Interviewer: The target is an SMI1 / KNR4 family (SUKH-1) protein from Chitinophagaceae.

Target sequence: MKSYLEKLAKNFTPSIPATHDGIAEAERHFNISFPTDYKEFLLFTNGLEGEVDDGYLVLWSAKELIELNTTYHVTEFIEQIIIFGSDGAEEAFAFDISGTQPSIVKLPFIGMGYIPNEKLADTFEAFLLQKI

Starting minibinder: MSKLESEKRRRRILIKYLNLMIDNLIKHNADPGNQEYKEKYDQAFEELLGEGFEDPEFKEEKEEVAELVLAIAEARKNQ

Computed backbone of the complex, before any changes:
């Protein structure tokens, strides 16, 4: 088990893991390959939610990833962004897929596309370690 | 529905329609001769109120929603 997932398990009780098919469906929906560390996270726990040292953290399940990016019309407001979670309030956490490797950014849910995104990390693992 | 699930539902509805309203309000202000932007703003607002009719807070806070959208649109237009 990867060390960052061991640390995660100390702070959260994992939920039912995502299936490989559920992750593949999301990858087809967005027409991308998700980062390996993010897929490993989903296979460990299909999302998670709770208090962290740096506030509150919501990470969506594979199904919610598809449903909520569609419901919020994210691609109509911002190109090359896939939201995967939030701080439980006004800020979304997302993959920025504009470069050669996806990076992690923060953006507001309300008024998205009108404020520059804030880069948080180069990888999902680094982002997660910052939060837990 | 739990309090947490109700709050998540409310947030999802607001995110969906407020972004449509903000976008079209900004476009309308920049091009007031194009009626399409006002029409899309009005449609999104009406849909927000319709989807929220099972949640009395939306229905009772109609003017506060419009004022919130106006304030956000003003803050955002300077990007």
């Amino acid at each position: 088990m990867k060390s960052y997932l061991e640390k995660l398990a100390k702070n959260f009780t994992p939920s039912i893991p995502a299936t490989h098919d559920g992750i593949a469906e999301a990858e087809r929906h967005f027409n991308i390959s998700f980062p390996t560390d993010y897929k490993e996270f989903l296979l460990f726990t299909n999302g998670l939610e709770g208090e962290v040292d740096d506030g509150y953290l919501v990470l969506w399940s594979a199904k919610e990833l598809i449903e909520l990016n569609t419901t919020y019309h994210v691609t109509e407001f911002i190109e090359q962004i896939i939201i995967f979670g939030s701080d439980g309030a006004e800020e979304a956490f997302a993959f920025d897929i504009s470069g050669t490797q996806p990076s992690i950014v923060k953006l507001p849910f309300i008024g998205m596309g009108y404020i520059p995104n804030e880069k948080l990390a180069d990888t999902f693992e680094a982002f997660l370690l910052q939060k837990i | 529905m739990s309090k947490l699930e109700s709050e998540k539902r409310r947030r999802r509805i607001l995110i969906k329609y407020l972004n449509l309203m903000i976008d079209n309000l900004i476009k309308h202000n920049a091009d007031p001769g194009n009626q399409e932007y006002k029409e899309k703003y009005d449609q999104a607002f009406e849909e927000l109120l319709g989807e929220g009719f099972e949640d009395p807070e939306f229905k009772e806070e109609k003017e506060e929603v419009a004022e919130l959208v106006l304030a956000i649109a003003e803050a955002r237009k300077n990007q």

Designer: All structures and effects discussed here come from computed predictions, not measurements.

Interviewer: The first trial is R76K, where the binder's Arg76, in helix 3, rests against the target's Tyr114. What happens?

Designer: It scores above the start and becomes the working design. Lys76 has no steady target contact, but binder Asp23 now packs against Tyr114, and binder Arg11 moves its backbone hydrogen bond from target Gly88 to Ala89. The slimmer side chain may let helix 1 settle differently.

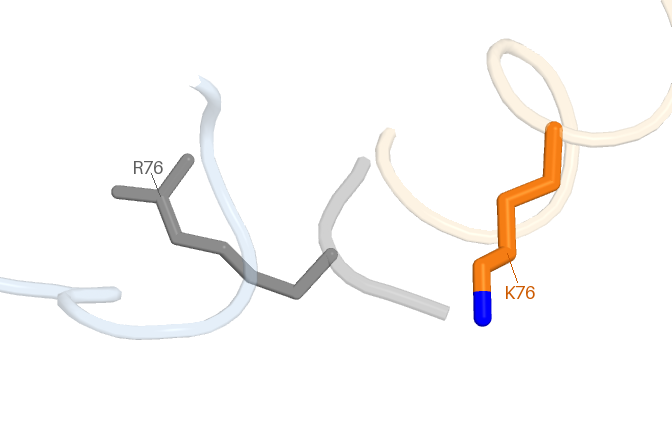
R76K, with the old binder laid onto the new pose; close-ups show old side chains gray, new ones orange and target residues blue, though none is near enough here. Only one of the repeated predictions is pictured each time, with dashes for its possible hydrogen bonds; the description keeps to bonds found in a majority of the models.

Interviewer: What about R9E? The binder's Arg9, in helix 1, has no steady target contact.

Designer: That scores below the working design. Glu9 makes no contact either. On the target's Tyr114, binder Ile22 gains packing and Asp23 loses it, but the link to this charge reversal is unclear.

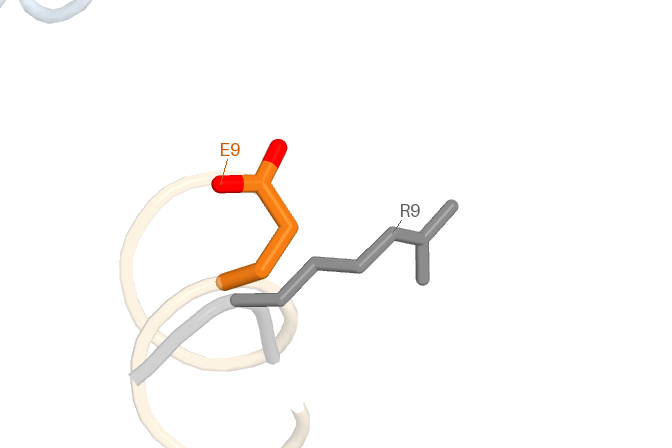
R9E, with no target residue close enough to draw.

Interviewer: In I22M, the binder's Ile22 starts out just grazing target Ile110, Gly111 and Tyr114.

Designer: The result falls below the working design. Met22 packs against Ile110 and Gly111, but binder Asp23 and Ile72 stop packing on Tyr114. The longer chain seems to make its contacts at its neighbours' expense.

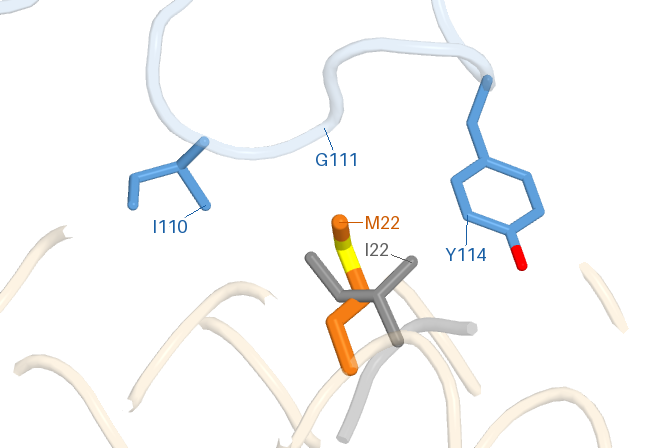
I22M, with target Ile110, Gly111 and Tyr114.

Interviewer: And H28L+A30D? Neither helix 1 residue touches the target steadily.

Designer: The pair scores below the working design. Both positions remain out of contact. Binder Ile22 gains target Tyr114, while Asp23 loses its packing there and Ile15 leaves target Ile110. Neither substitution can be singled out.

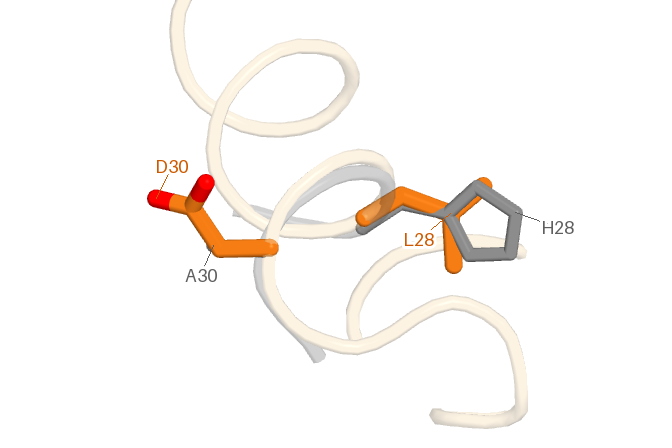
H28L+A30D, with no target residue in range.

Interviewer: K8L replaces a helix 1 lysine that forms a salt bridge with target Glu49.

Designer: It comes in below the working design. Leu8 finds no steady partner. Leucine cannot pair with a carboxylate, so the lost bridge is the likely cost.

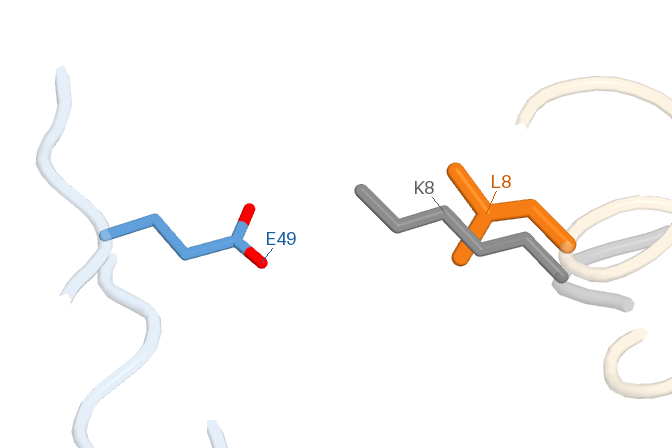
K8L, with target Glu49.

Interviewer: How does R12F fare? Binder Arg12 lies against target Leu68 and Tyr72.

Designer: Below the working design. Phe12 keeps Tyr72 and trades Leu68 for Thr71. A rigid ring may suit this surface less than a flexible, charged chain does.

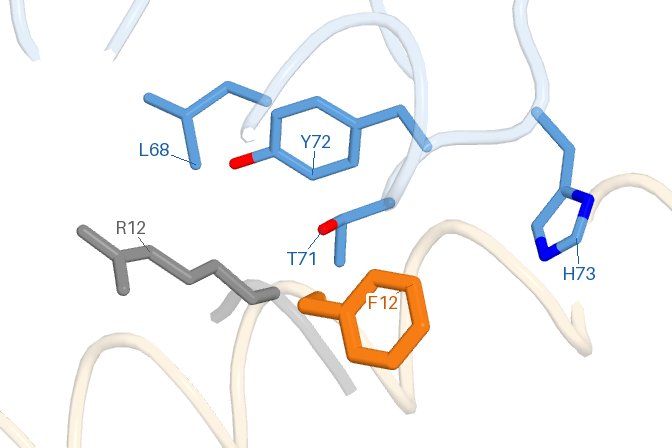
R12F, with target Leu68, Thr71, Tyr72 and His73.

Interviewer: I72T changes a helix 3 isoleucine that packs against target Tyr114 and Ile115.

Designer: The working design scores above it. Thr72 holds neither contact, although binder Lys76 now reaches Tyr114. Threonine is probably too small and polar for that hydrophobic patch.

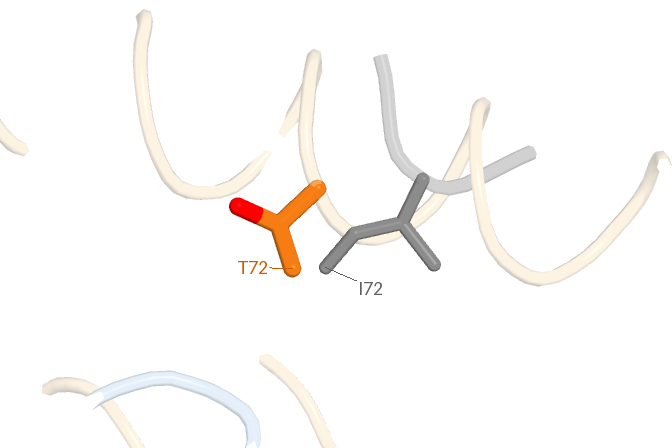
I72T, with the old binder laid onto the new pose and no target residue near enough to draw.

Interviewer: What of L14I? The binder's Leu14 only brushes target Ile110.

Designer: It scores below the working design. Ile14 has no steady contact, binder Arg11 loses its hydrogen bond to target Ala89, and binder Glu64 comes close to the like-charged target Glu90. Branching near the backbone may nudge the helix.

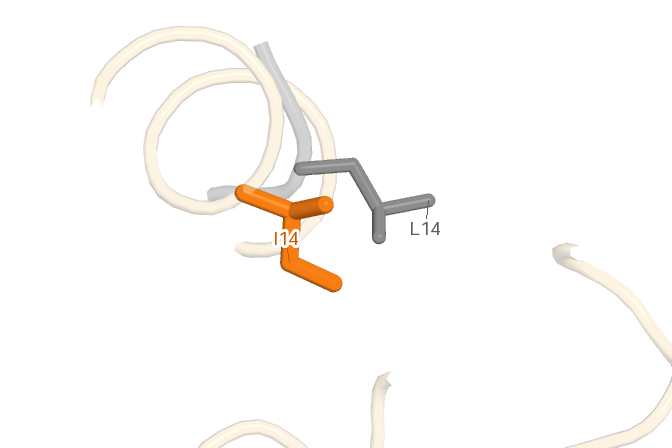
L14I, with no target residue nearby.

Interviewer: L14P+L20V changes that leucine along with binder Leu20, which rests on target Phe77.

Designer: Together they land below the working design. Val20 keeps Phe77, Pro14 has no steady contact, and the pose shifts. Binder Lys3 and Glu7 gain contacts, but Lys8 loses its salt bridge and Arg11 its hydrogen bond. Proline may distort the helix, though the pair doesn't isolate that.

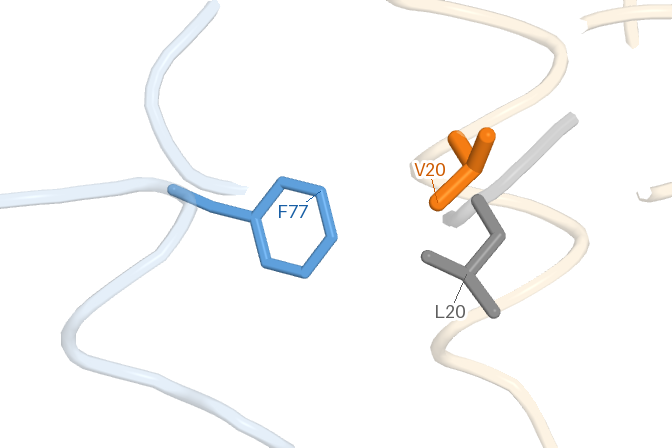
L20V, with target Phe77.

Interviewer: What does I22D do, given binder Ile22's light touch on target Ile110, Gly111 and Tyr114?

Designer: It scores far below the working design, and the prediction finds no dependable placement for the binder. A carboxylate beside this largely nonpolar loop would probably give up water with little in return.

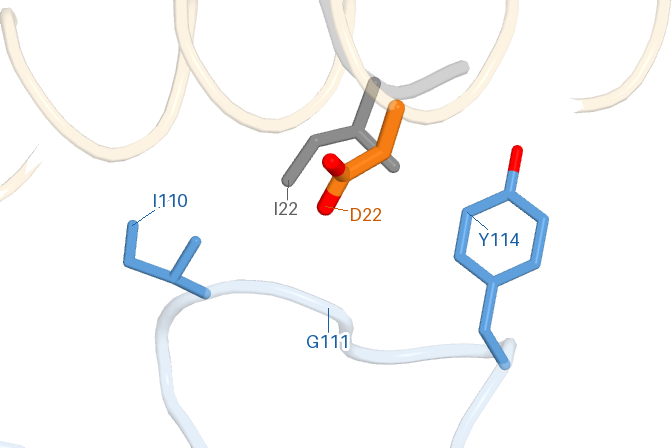
I22D, with target Ile110, Gly111 and Tyr114.

Interviewer: Then D23V. Binder Asp23 packs against target Phe77 and Tyr114, and hydrogen-bonds to the latter.

Designer: This one drops far below the working design, leaving the binder's position uncertain. Valine cannot make that hydrogen bond, which suggests the polar contact helps anchor helix 1.

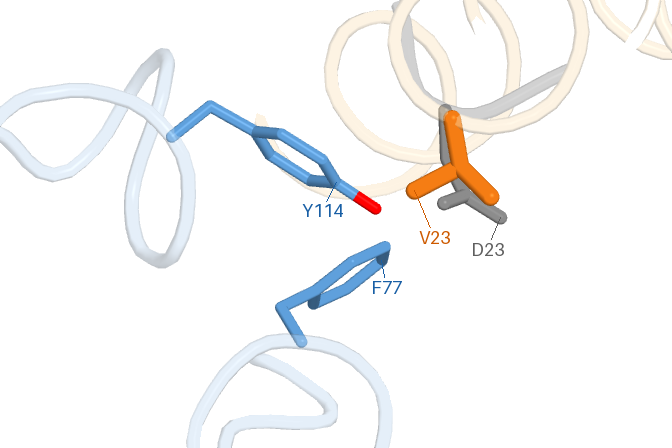
D23V, with target Phe77 and Tyr114.

Interviewer: L18G removes a helix 1 side chain that packs against target Ile110.

Designer: It scores far above the working design and takes its place. Gly18 hardly meets Ile110, but binder Ile22 now packs on both Ile110 and Tyr114. Binder Arg12 moves from target Leu68 and Tyr72 to Thr71, and the Lys8 salt bridge disappears. Glycine usually destabilizes helices, so my inference is that removing bulk lets the target's loop fit better, outweighing those costs.

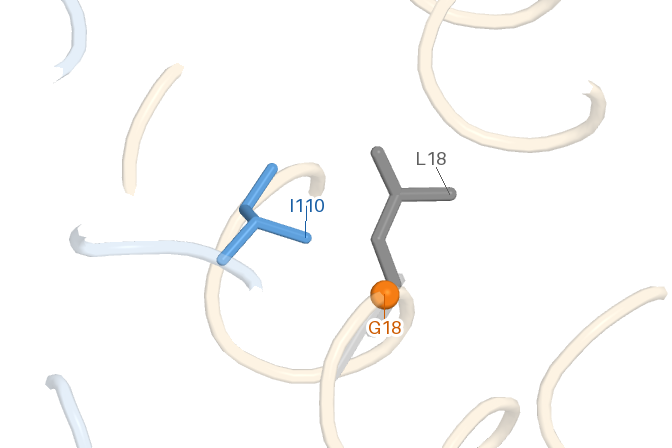
L18G, with target Ile110.

Interviewer: And S6K, where the binder's Ser6 has no steady target contact?

Designer: It scores about level with the working design, which stays as it is. Lys6 is also out of contact, consistent with the lack of effect.

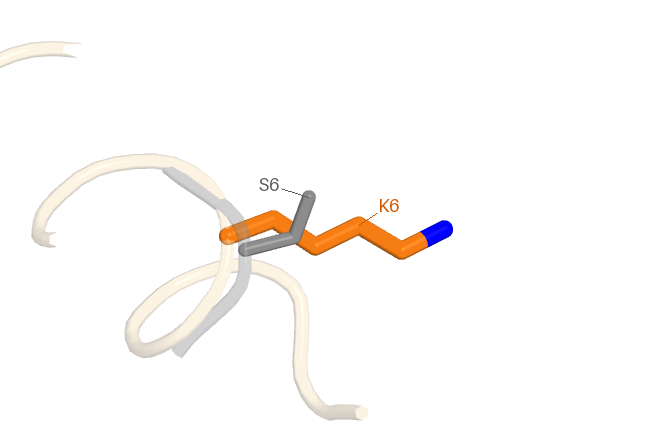
S6K, with no target residue close enough to draw.

Interviewer: N19K comes next. Binder Asn19 rests on target Phe77 and hydrogen-bonds to the backbone of Phe109 and Gly111.

Designer: The score is below the working design's. Lys19 keeps Phe77 and bonds to Tyr114, but both backbone bonds go. Binder Lys8 and Arg11 gain packing, while Lys16, Leu20 and Ile22 lose some. Asparagine's short amide can both donate and accept hydrogen bonds, which likely suits this loop better.

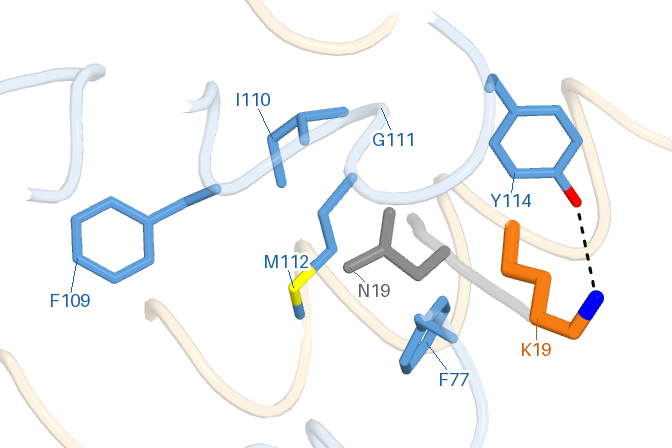
N19K, with target Phe77, Phe109, Ile110, Gly111, Met112 and Tyr114.

Interviewer: In L20R+I26V, binder Leu20 starts against target Phe77, and binder Ile26 against target Tyr114.

Designer: The pair scores above the working design and is carried forward. Arg20 keeps Phe77 and adds packing and a salt bridge with target Glu76, while Val26 still touches Tyr114. The bridge is a plausible cause, but the two substitutions aren't tested separately.

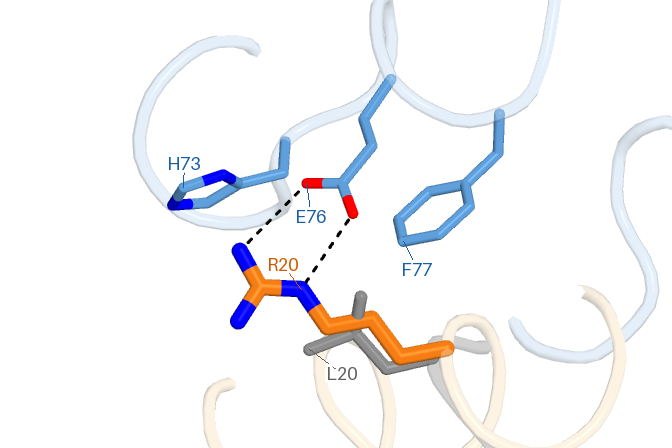
L20R, with target His73, Glu76 and Phe77.

Interviewer: What about R20K+K76L? Binder Arg20 has those contacts, and binder Lys76 by now packs on target Tyr114 and hydrogen-bonds to its backbone.

Designer: That falls below the working design. Lys20 loses the bridge and only skims Phe77. Leu76 keeps the packing without the hydrogen bond, and binder Asp23 stops packing on Tyr114. Either lost polar contact could matter.

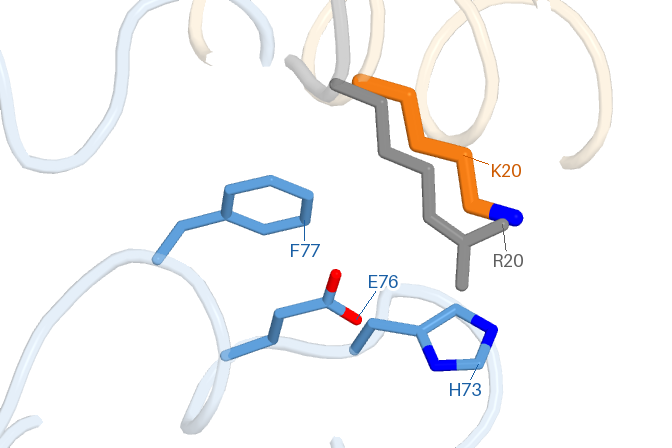
R20K, with target His73, Glu76 and Phe77.

Interviewer: I15P+K76R changes the same lysine, plus binder Ile15, which sits against target Tyr72 and Phe109.

Designer: The working design stays above this pair. Pro15 keeps both contacts and adds target Ile110, while Arg76 packs on Tyr114 without the backbone bond. Binder Arg11 loses target Ala89, and Arg12 loses Thr71. Proline may strain the helix, but arginine at 76 already scored below lysine, so both could contribute.

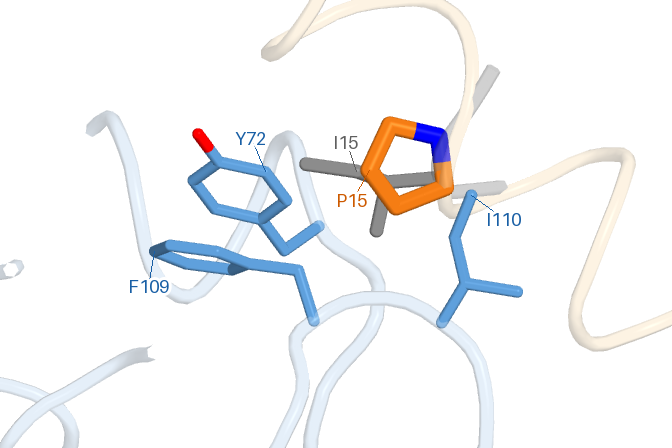
I15P, with target Tyr72, Phe109 and Ile110.

Interviewer: And L48F+F53S? Binder Leu48, in helix 2, and Phe53, in a loop, have no steady target contact.

Designer: It scores about the same as the working design and isn't kept. Neither new residue engages the target, though binder Arg12 regains target Tyr72.

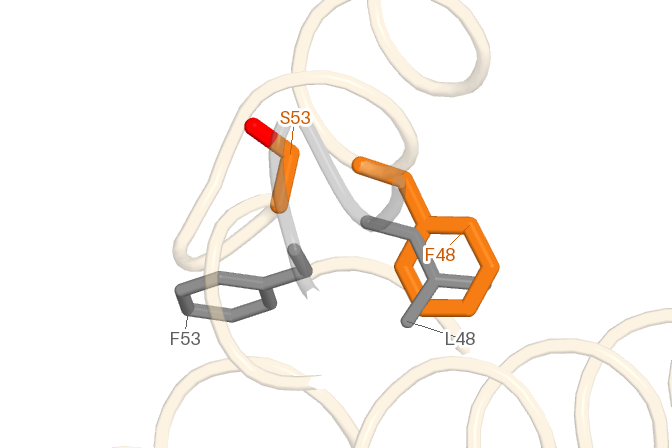
L48F+F53S, with no target residue in range.

Interviewer: Which design comes out best overall?

Designer: The one carrying R76K+L18G+L20R+I26V. It scores far above the start, with a confidently predicted interface.

Final sequence: MSKLESEKRRRRILIKYGNRMIDNLVKHNADPGNQEYKEKYDQAFEELLGEGFEDPEFKEEKEEVAELVLAIAEAKKNQ

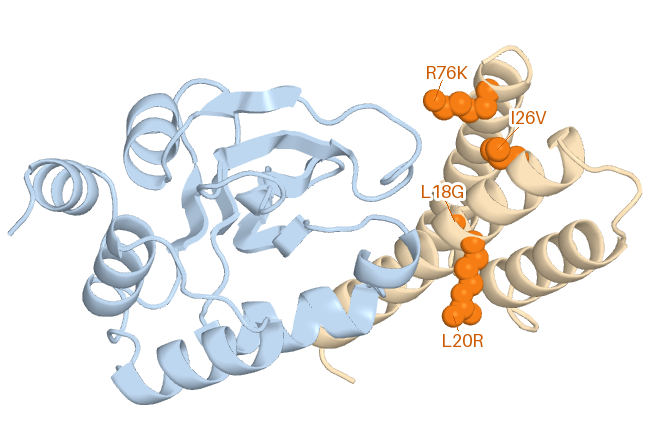
The final complex, with the target pale blue, the binder pale orange and side chains that differ from the start as orange spheres.

Interviewer: So what does this target want from a binder?

Designer: The predictions favor helices 1 and 3 gathered around the target's loop from Phe109 to Ile115. Binder Ile15, Ile22, Val26, Val65, Leu68 and Ile72 supply the nonpolar surface, and glycine at 18 seems to leave room for target Ile110.

They also favor well-placed polar groups on the binder: Asn19 for the loop's backbone, Asp23 for the hydrogen bond to target Tyr114, and Lys76 for that tyrosine's backbone. Arg11 bonds to target Ala89, and Arg12 rests on Thr71. Arg20 reaches target Glu76 and Phe77, although its benefit is seen only alongside Val26.

In the binder, the predictions argue most strongly against aspartate at 22 and valine at 23. They also disfavor methionine at 22, lysine at 19, phenylalanine at 12 and threonine at 72, and both variants with a proline in helix 1 score below the working design. Extra contacts alone are no guarantee, since several substitutions add some and still score lower.